Interviewer: A tyrosine stands out on one strand of our target, a DUF3592 domain-containing protein from Pseudomonas. The binder is a nanobody, numbered sequentially along its chain rather than by an antibody scheme.

The target sequence is: MKIGTFIKVGAWTAALFFGVKEILTLQSWTETSATVTTISYSRHSDSKRLGGGYYTVFIDVAYEVNGTRYTDRSSTDISLASLQTYLKLYKPGTRMKLKYDPKEPWESEVITPGWRG

The starting nanobody is: EVQLVESGGGVVQPGRSLRLSCAASGFSISDDDMHWVRQAPGKGLEWIGNIEPDGDTLYNPSLKSLVTISRDDSTNTLYLQMNSLRAEDTAIYYCARYGFDETEGGGILYIESWGKGTLVTVSS

The predicted pose of the binder on its target:
Amino acid sequence: MKIGTFIKVGAWTAALFFGVKEILTLQSWTETSATVTTISYSRHSDSKRLGGGYYTVFIDVAYEVNGTRYTDRSSTDISLASLQTYLKLYKPGTRMKLKYDPKEPWESEVITPGWRG
Amino acid sequence: EVQLVESGGGVVQPGRSLRLSCAASGFSISDDDMHWVRQAPGKGLEWIGNIEPDGDTLYNPSLKSLVTISRDDSTNTLYLQMNSLRAEDTAIYYCARYGFDETEGGGILYIESWGKGTLVTVSS
Repeated sequence: MKIGTFIKVGAWTAALFFGVKEILTLQSWTETSATVTTISYSRHSDSKRLGGGYYTVFIDVAYEVNGTRYTDRSSTDISLASLQTYLKLYKPGTRMKLKYDPKEPWESEVITPGWRG
Repeated sequence: EVQLVESGGGVVQPGRSLRLSCAASGFSISDDDMHWVRQAPGKGLEWIGNIEPDGDTLYNPSLKSLVTISRDDSTNTLYLQMNSLRAEDTAIYYCARYGFDETEGGGILYIESWGKGTLVTVSS
């Protein structure tokens, strides 16, 4: 049973406690530097968009926590015209800002300003 | 087949200069986008800069005034000149070759090869 996912009635106090604990747990995530190892992109057609499509750009990043290497994959959609800019800004070797859960370090999120727009 | 061998590291005093070399074999460095990256103790990789086939260079803005990348096509050797070294420049330095794979509707850019690295220690 996940914390904060249960019971509409009768357990209000327990649900409130688990919701607050989940918020405090997320505030405990640790910021670190991660390195882009791969950037990739795929074009998608979209007849409703001006210009006839968009790219989805993916980055794989690597980071270390206490000497152990972890990886994460992040993505964003960009205009067709933005591809070359993204390939230059987020090329392999680029440092990114990332938060990870110190209790489960494989759980992470890229937080670099501008990456997602 | 493809090999990159870094050399020229060692212990240097703060404020000094050092030139690192990267001997490449199995490909011509003039055909590829060649990079220098480094890894300080307990940290992730940090990109230093690159040299493109046409000779254009681009540098990490935080290091731009301290580094110069060059190459000698006749010896297939890439160089990193570092000036005004500081303790924070202590790291293992790697040269890297980028690879690109075409996919249907897209592409993948990655570090295809890198060497074992050369250690630079900046210490008084």

How does the nanobody meet that tyrosine?

Designer: The tyrosine is the target's Tyr41, and the nanobody's CDR3 loop runs alongside it, forming backbone hydrogen bonds with target residues Ile39, Tyr41 and Arg43. CDR3 and part of the framework also cover the target's neighbouring stretch from Lys91 to Arg95. Every structure and every change in binding described here is computed rather than measured. Each step makes substitutions in the template, meaning the best design so far, and is compared with it.

Interviewer: What happens with Y110Q, in CDR3?

Designer: The predicted effect is strongly negative. The binder's Tyr110 rests against the target's Thr38, and with glutamine there the nanobody cannot be placed reliably. A flexible polar side chain probably fails to replace the broad surface of the ring. The starting design remains the template.

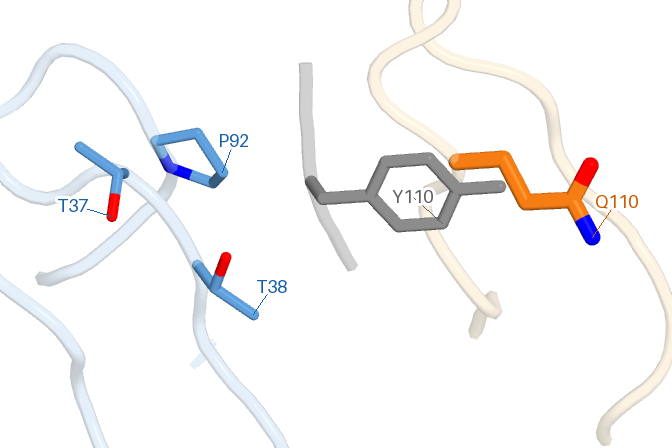
Y110Q is shown with the old side chain in gray, the new one in orange, and target residues Thr37, Thr38 and Pro92 in blue. The close-ups each come from a single predicted structure, whose polar contacts are dashed; the text follows the consensus of the predictions, so the two can differ.

Interviewer: How about G105D with I108T, both in CDR3?

Designer: The modelled interface improves, and this variant becomes the template. Asp105 keeps the backbone hydrogen bond that glycine makes with the target's Arg43, and Thr108 lies against the target's Ser40, as isoleucine does. An acid may suit the neighbourhood of an arginine, and a small polar side chain may suit a serine, but this step cannot divide the credit.

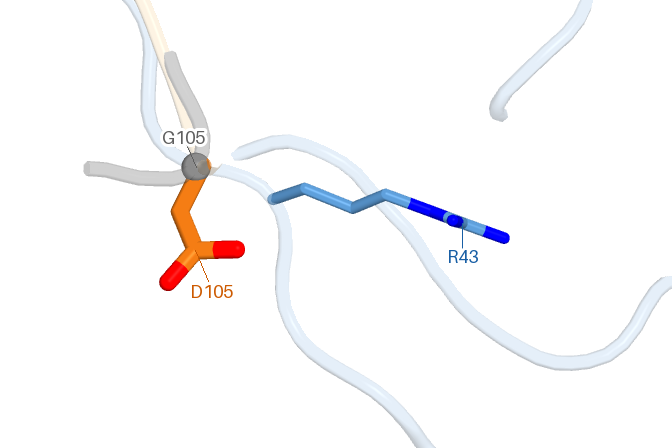
G105D is shown with the target's Arg43.

Interviewer: What does F100R do in the same loop?

Designer: That variant is expected to be a weaker binder. Phe100 sits against the target's Tyr41, whereas arginine gives up that contact and only grazes the target's Gln84 and Leu87. Lost nonpolar packing on the tyrosine ring is the likely cost, and the template keeps Phe100.

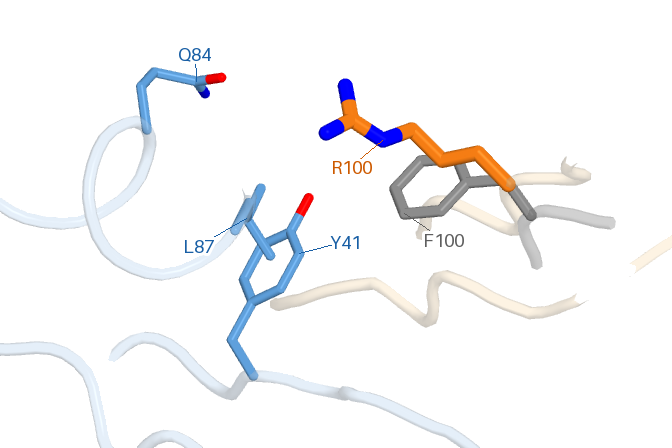
F100R is shown with target residues Tyr41, Gln84 and Leu87.

Interviewer: And L58V in CDR2, together with Y98R in CDR3?

Designer: The modelled interface deteriorates sharply, so neither is kept. In the template, Leu58 just brushes the target's Lys91, while Tyr98 lies against the target's Pro92 and hydrogen-bonds to its backbone. The variant has no dependable bound arrangement. I suspect Y98R, which removes a ring and puts positive charge near a lysine, but the two substitutions are not separated.

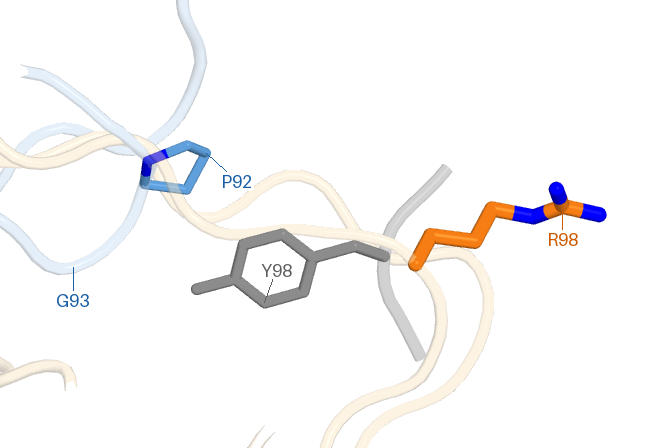
Y98R is shown with the target's Pro92 and Gly93.

Interviewer: What comes of G107K, in CDR3?

Designer: A much weaker binder is expected, and the template stands. Gly107 pairs its backbone with that of the target's Tyr41, and with lysine no convincing complex emerges. Glycine fits tight spaces and adopts backbone angles that other residues resist, and either property could matter here.

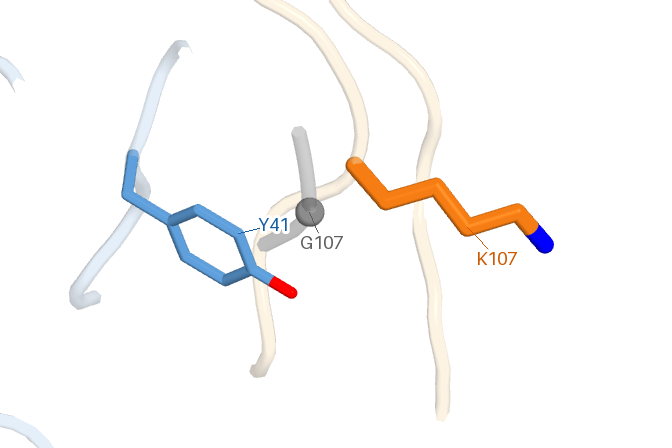
G107K is shown beside the target's Tyr41.

Interviewer: How does the CDR3 pair E102D and G106S fare?

Designer: Its predicted effect is negative. Binder position 102 has no persistent contact with the target as either acid. Gly106 skims the target's Tyr41 and Ser42, and serine settles more fully against Ser42. These contacts do not explain the loss. Neither substitution carries forward.

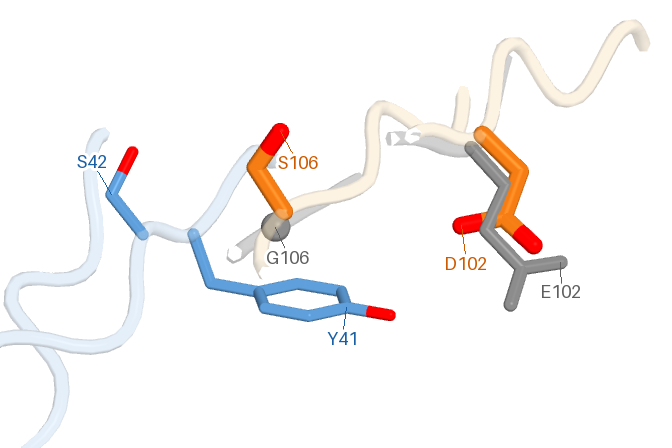
G106S and E102D are shown with target residues Tyr41 and Ser42.

Interviewer: What about F100Y combined with G106I?

Designer: The modelled interface deteriorates badly, and the template is unchanged. Its Phe100 leans on the target's Tyr41, with Gly106 close by, but the variant's position on the target is uncertain. A bulky, branched isoleucine might distort the loop, or the added hydroxyl at 100 might be poorly accommodated. Either or both could be responsible.

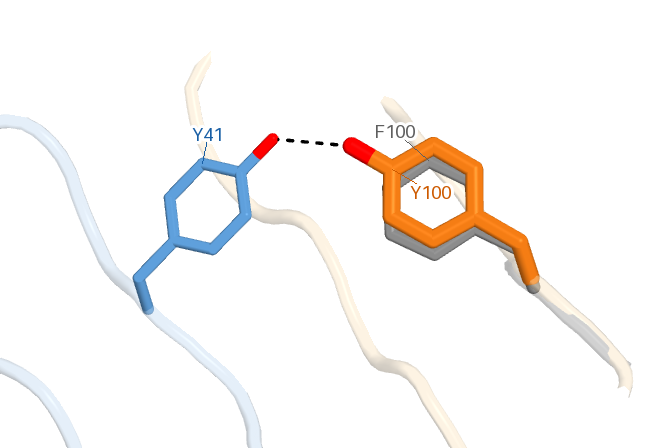
F100Y is shown with the target's Tyr41.

Interviewer: What is the outcome for G107R?

Designer: The predicted effect is heavily negative, so glycine stays. The template's backbone bond from Gly107 to the target's Tyr41 gives way to a complex too uncertain to interpret. Arginine, like lysine, is both long and positive, so these two variants alone cannot distinguish size from charge.

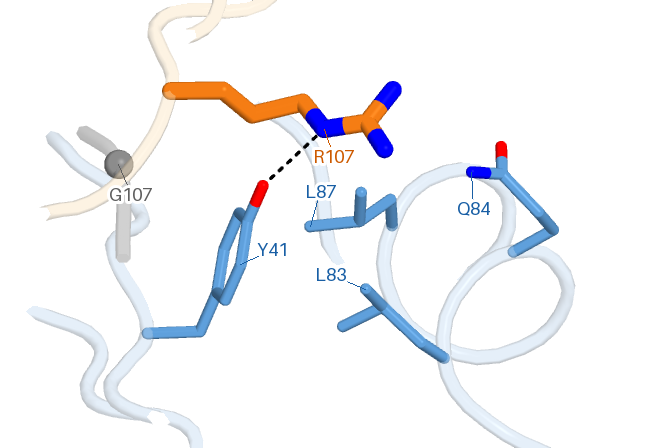
G107R is shown with target residues Tyr41, Leu83, Gln84 and Leu87.

Interviewer: And G107L?

Designer: This too is expected to be a far weaker binder, and it is set aside. Leucine is uncharged, yet it also leaves no trustworthy pairing with the target's Tyr41. That points to side-chain bulk or backbone shape as the shared difficulty.

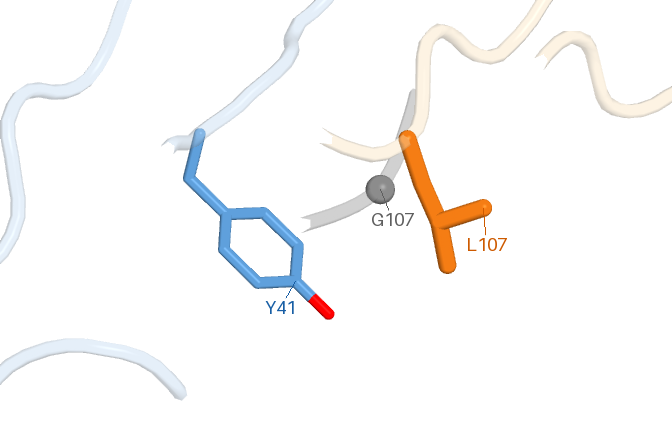
G107L is shown next to the target's Tyr41.

Interviewer: What happens when G107M comes with L109Y, also in CDR3?

Designer: The modelled interface deteriorates severely, and both are dropped. In the template, Leu109 extends the backbone pairing by bonding to the target's Ile39, while its side chain nestles against Ile39 and Pro92. The variant finds no well-defined placement. Losing Gly107 could be enough to account for that, so we learn little about tyrosine at 109.

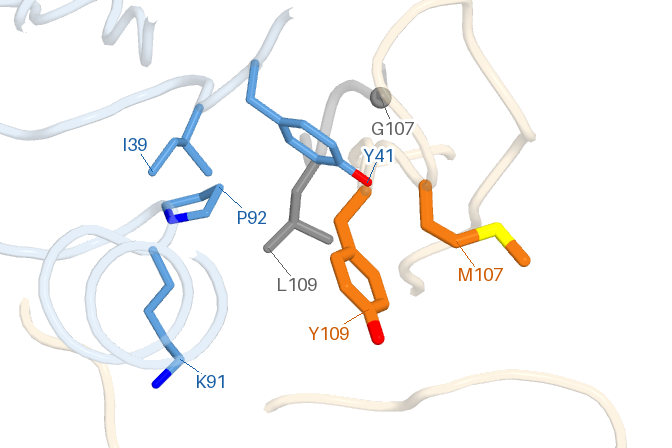
L109Y and G107M are shown with target residues Ile39, Tyr41, Lys91 and Pro92.

Interviewer: How do Y98F and D105E compare with the template?

Designer: Predicted binding is essentially unchanged. Phe98 loses the hydrogen bond to the target's Pro92, but its ring lies against that proline and Lys91. Glu105 retains the backbone bond to the target's Arg43. Elsewhere, the binder's Glu102 gains a hydrogen bond to target Tyr41, and its Leu45 loses contact with target Thr35. The ring at 98 seems to matter more than the hydroxyl, although gains and losses may be cancelling. The template stays as it is.

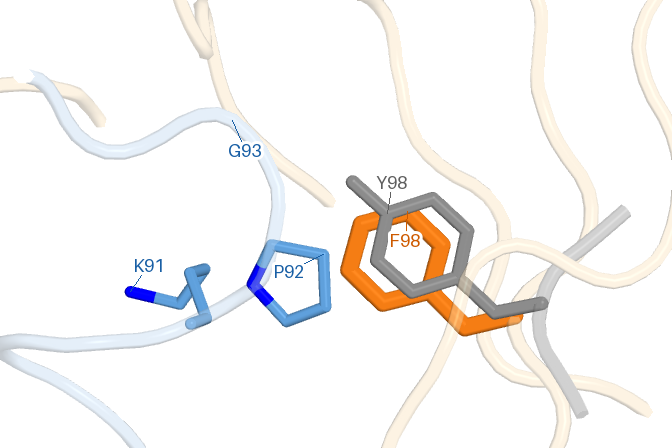
Y98F is shown with target residues Lys91, Pro92 and Gly93.

Interviewer: What about D105P with Y110F?

Designer: The predicted effect is large and negative, so neither is adopted. The template's Asp105 bonds to the backbone of target Arg43 and its Tyr110 covers target Thr38, but the variant's contacts cannot be assigned reliably. Proline lacks an amide hydrogen and restricts the backbone, which could upset the pairing. The missing hydroxyl at 110 might also contribute.

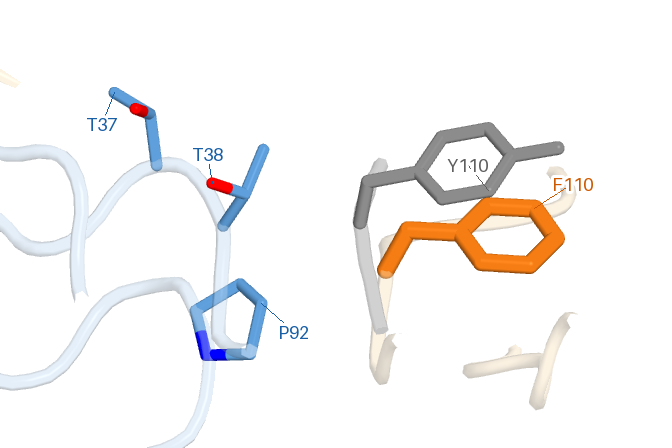
Y110F is shown with target residues Thr37, Thr38 and Pro92.

Interviewer: And D105N on its own?

Designer: The modelled interface holds steady. Asparagine makes the same backbone hydrogen bond with the target's Arg43, which suggests that negative charge at this position is dispensable. With nothing gained, the template retains Asp105.

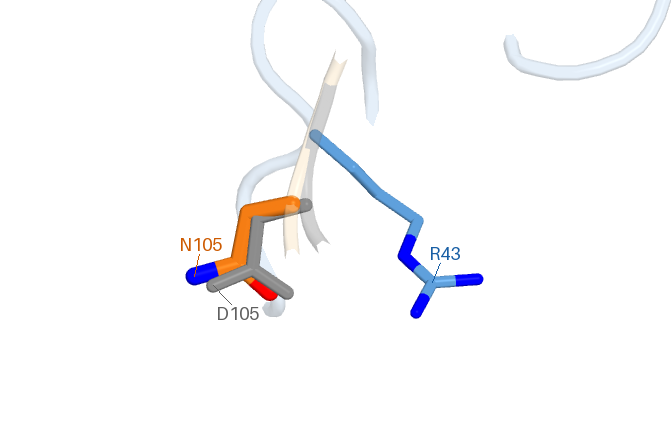
D105N is shown beside the target's Arg43.

Interviewer: What does L58D do in CDR2?

Designer: It is expected to give a stronger binder, and it joins the template. Leu58 has only a glancing contact with the target's Lys91, and Asp58 has an equally light one with the target's Lys88. Close packing therefore offers little explanation. An acid plausibly suits these lysines better than leucine does, since opposite charges attract without needing to touch.

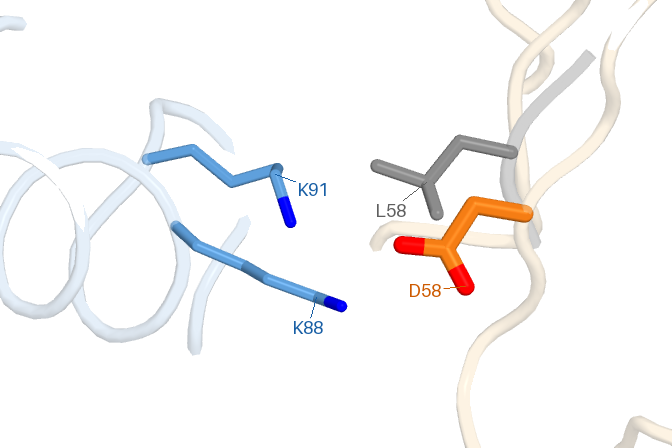
L58D is shown with the target's Lys88 and Lys91.

Interviewer: How does G106S fare alongside L109V?

Designer: The predicted effect is about neutral, and the template does not change. Ser106 again turns a light touch into fuller contact with the target's Ser42. Val109 keeps the backbone bond to target Ile39 and the packing against Ile39 and Pro92, but no longer reaches Lys91. Meanwhile, the binder's Asp58 gains a salt bridge with that lysine and its Glu102 a hydrogen bond to target Tyr41, while its Glu46 loses a salt bridge with target Arg95. These shifts may offset one another.

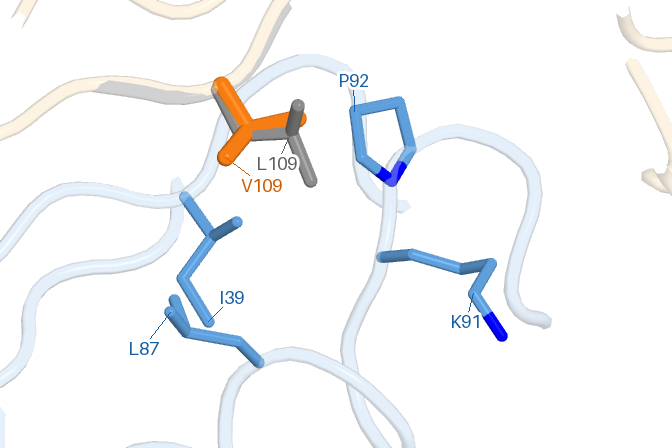
L109V is shown with target residues Ile39, Leu87, Lys91 and Pro92.

Interviewer: What is the result of F100M?

Designer: Here the predicted effect is positive, and Met100 enters the template. Both side chains rest on the target's Tyr41, so the partner is the same. Methionine is nonpolar but more flexible than phenylalanine, and may mould itself better to the ring. Arginine's poorer showing suggests that flexibility alone is insufficient.

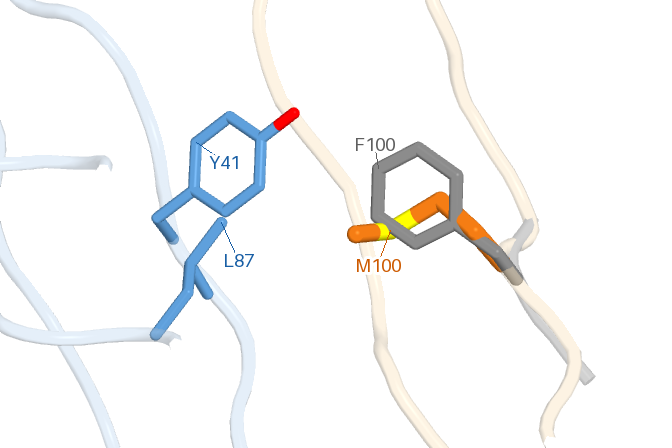
F100M is shown with the target's Tyr41 and Leu87.

Interviewer: And T108I?

Designer: The modelled interface deteriorates, so Thr108 stays. Either residue contacts the target's Ser40, but with isoleucine the binder's Met100 loses its packing against target Tyr41. The larger, nonpolar side chain may shift how the loop sits. This supports a contribution from I108T in its earlier pairing with G105D, although the template now differs.

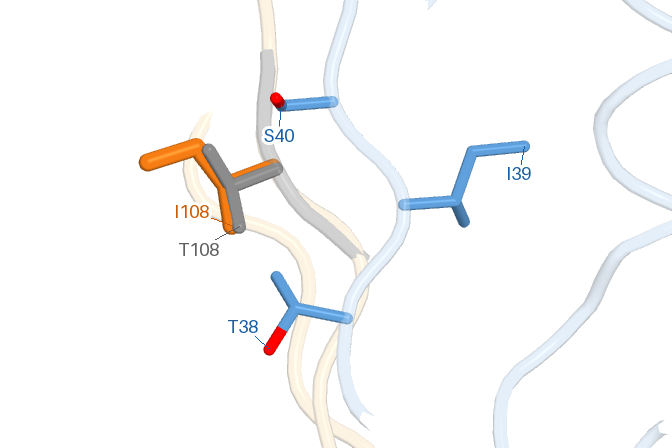
T108I is shown with target residues Thr38, Ile39 and Ser40.

Interviewer: Which design ranks highest overall?

Designer: The one carrying L58D, F100M, G105D and I108T. It is expected to be a much stronger binder than the starting nanobody, with moderate confidence in its modelled interface.

Its sequence is: EVQLVESGGGVVQPGRSLRLSCAASGFSISDDDMHWVRQAPGKGLEWIGNIEPDGDTDYNPSLKSLVTISRDDSTNTLYLQMNSLRAEDTAIYYCARYGMDETEDGGTLYIESWGKGTLVTVSS

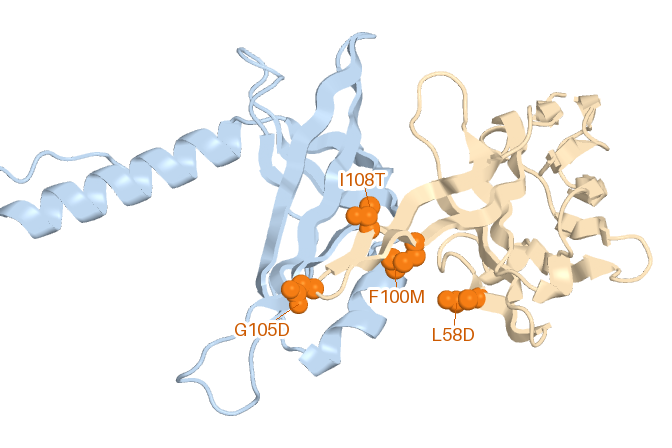
The whole final complex is shown with the target in pale blue, the binder in pale orange, and the side chains that differ from the start as orange spheres.

Interviewer: What does this target want from a binder, then?

Designer: The predictions favor a CDR3 that pairs with the target's strand, with the backbones of binder positions 105, 107 and 109 meeting Arg43, Tyr41 and Ile39 respectively. Glycine is strongly preferred at 107, whereas 105 accepts aspartate, asparagine and apparently glutamate. Around that pairing, they favor flexible, nonpolar methionine at 100 against target Tyr41, small, polar threonine at 108 against target Ser40, and tyrosine at 110 over target Thr38.

The target's Pro92 is covered by an aromatic ring at binder position 98 and aliphatic side chains at 109 and 111, and an acid at binder position 58 is favored near the target's lysines. Framework residues 44 to 47 complete the interface at target Thr35, Lys91, Gly93 and Arg95, although no substitution probes them.

The predictions argue against bulk at binder position 107, arginine at 100, isoleucine at 108 and glutamine at 110. Arginine at 98, proline at 105 and isoleucine at 106 also deserve caution, though each appears only with a second substitution. Above all, they favor side chains that leave the backbone pairing around the target's Tyr41 undisturbed.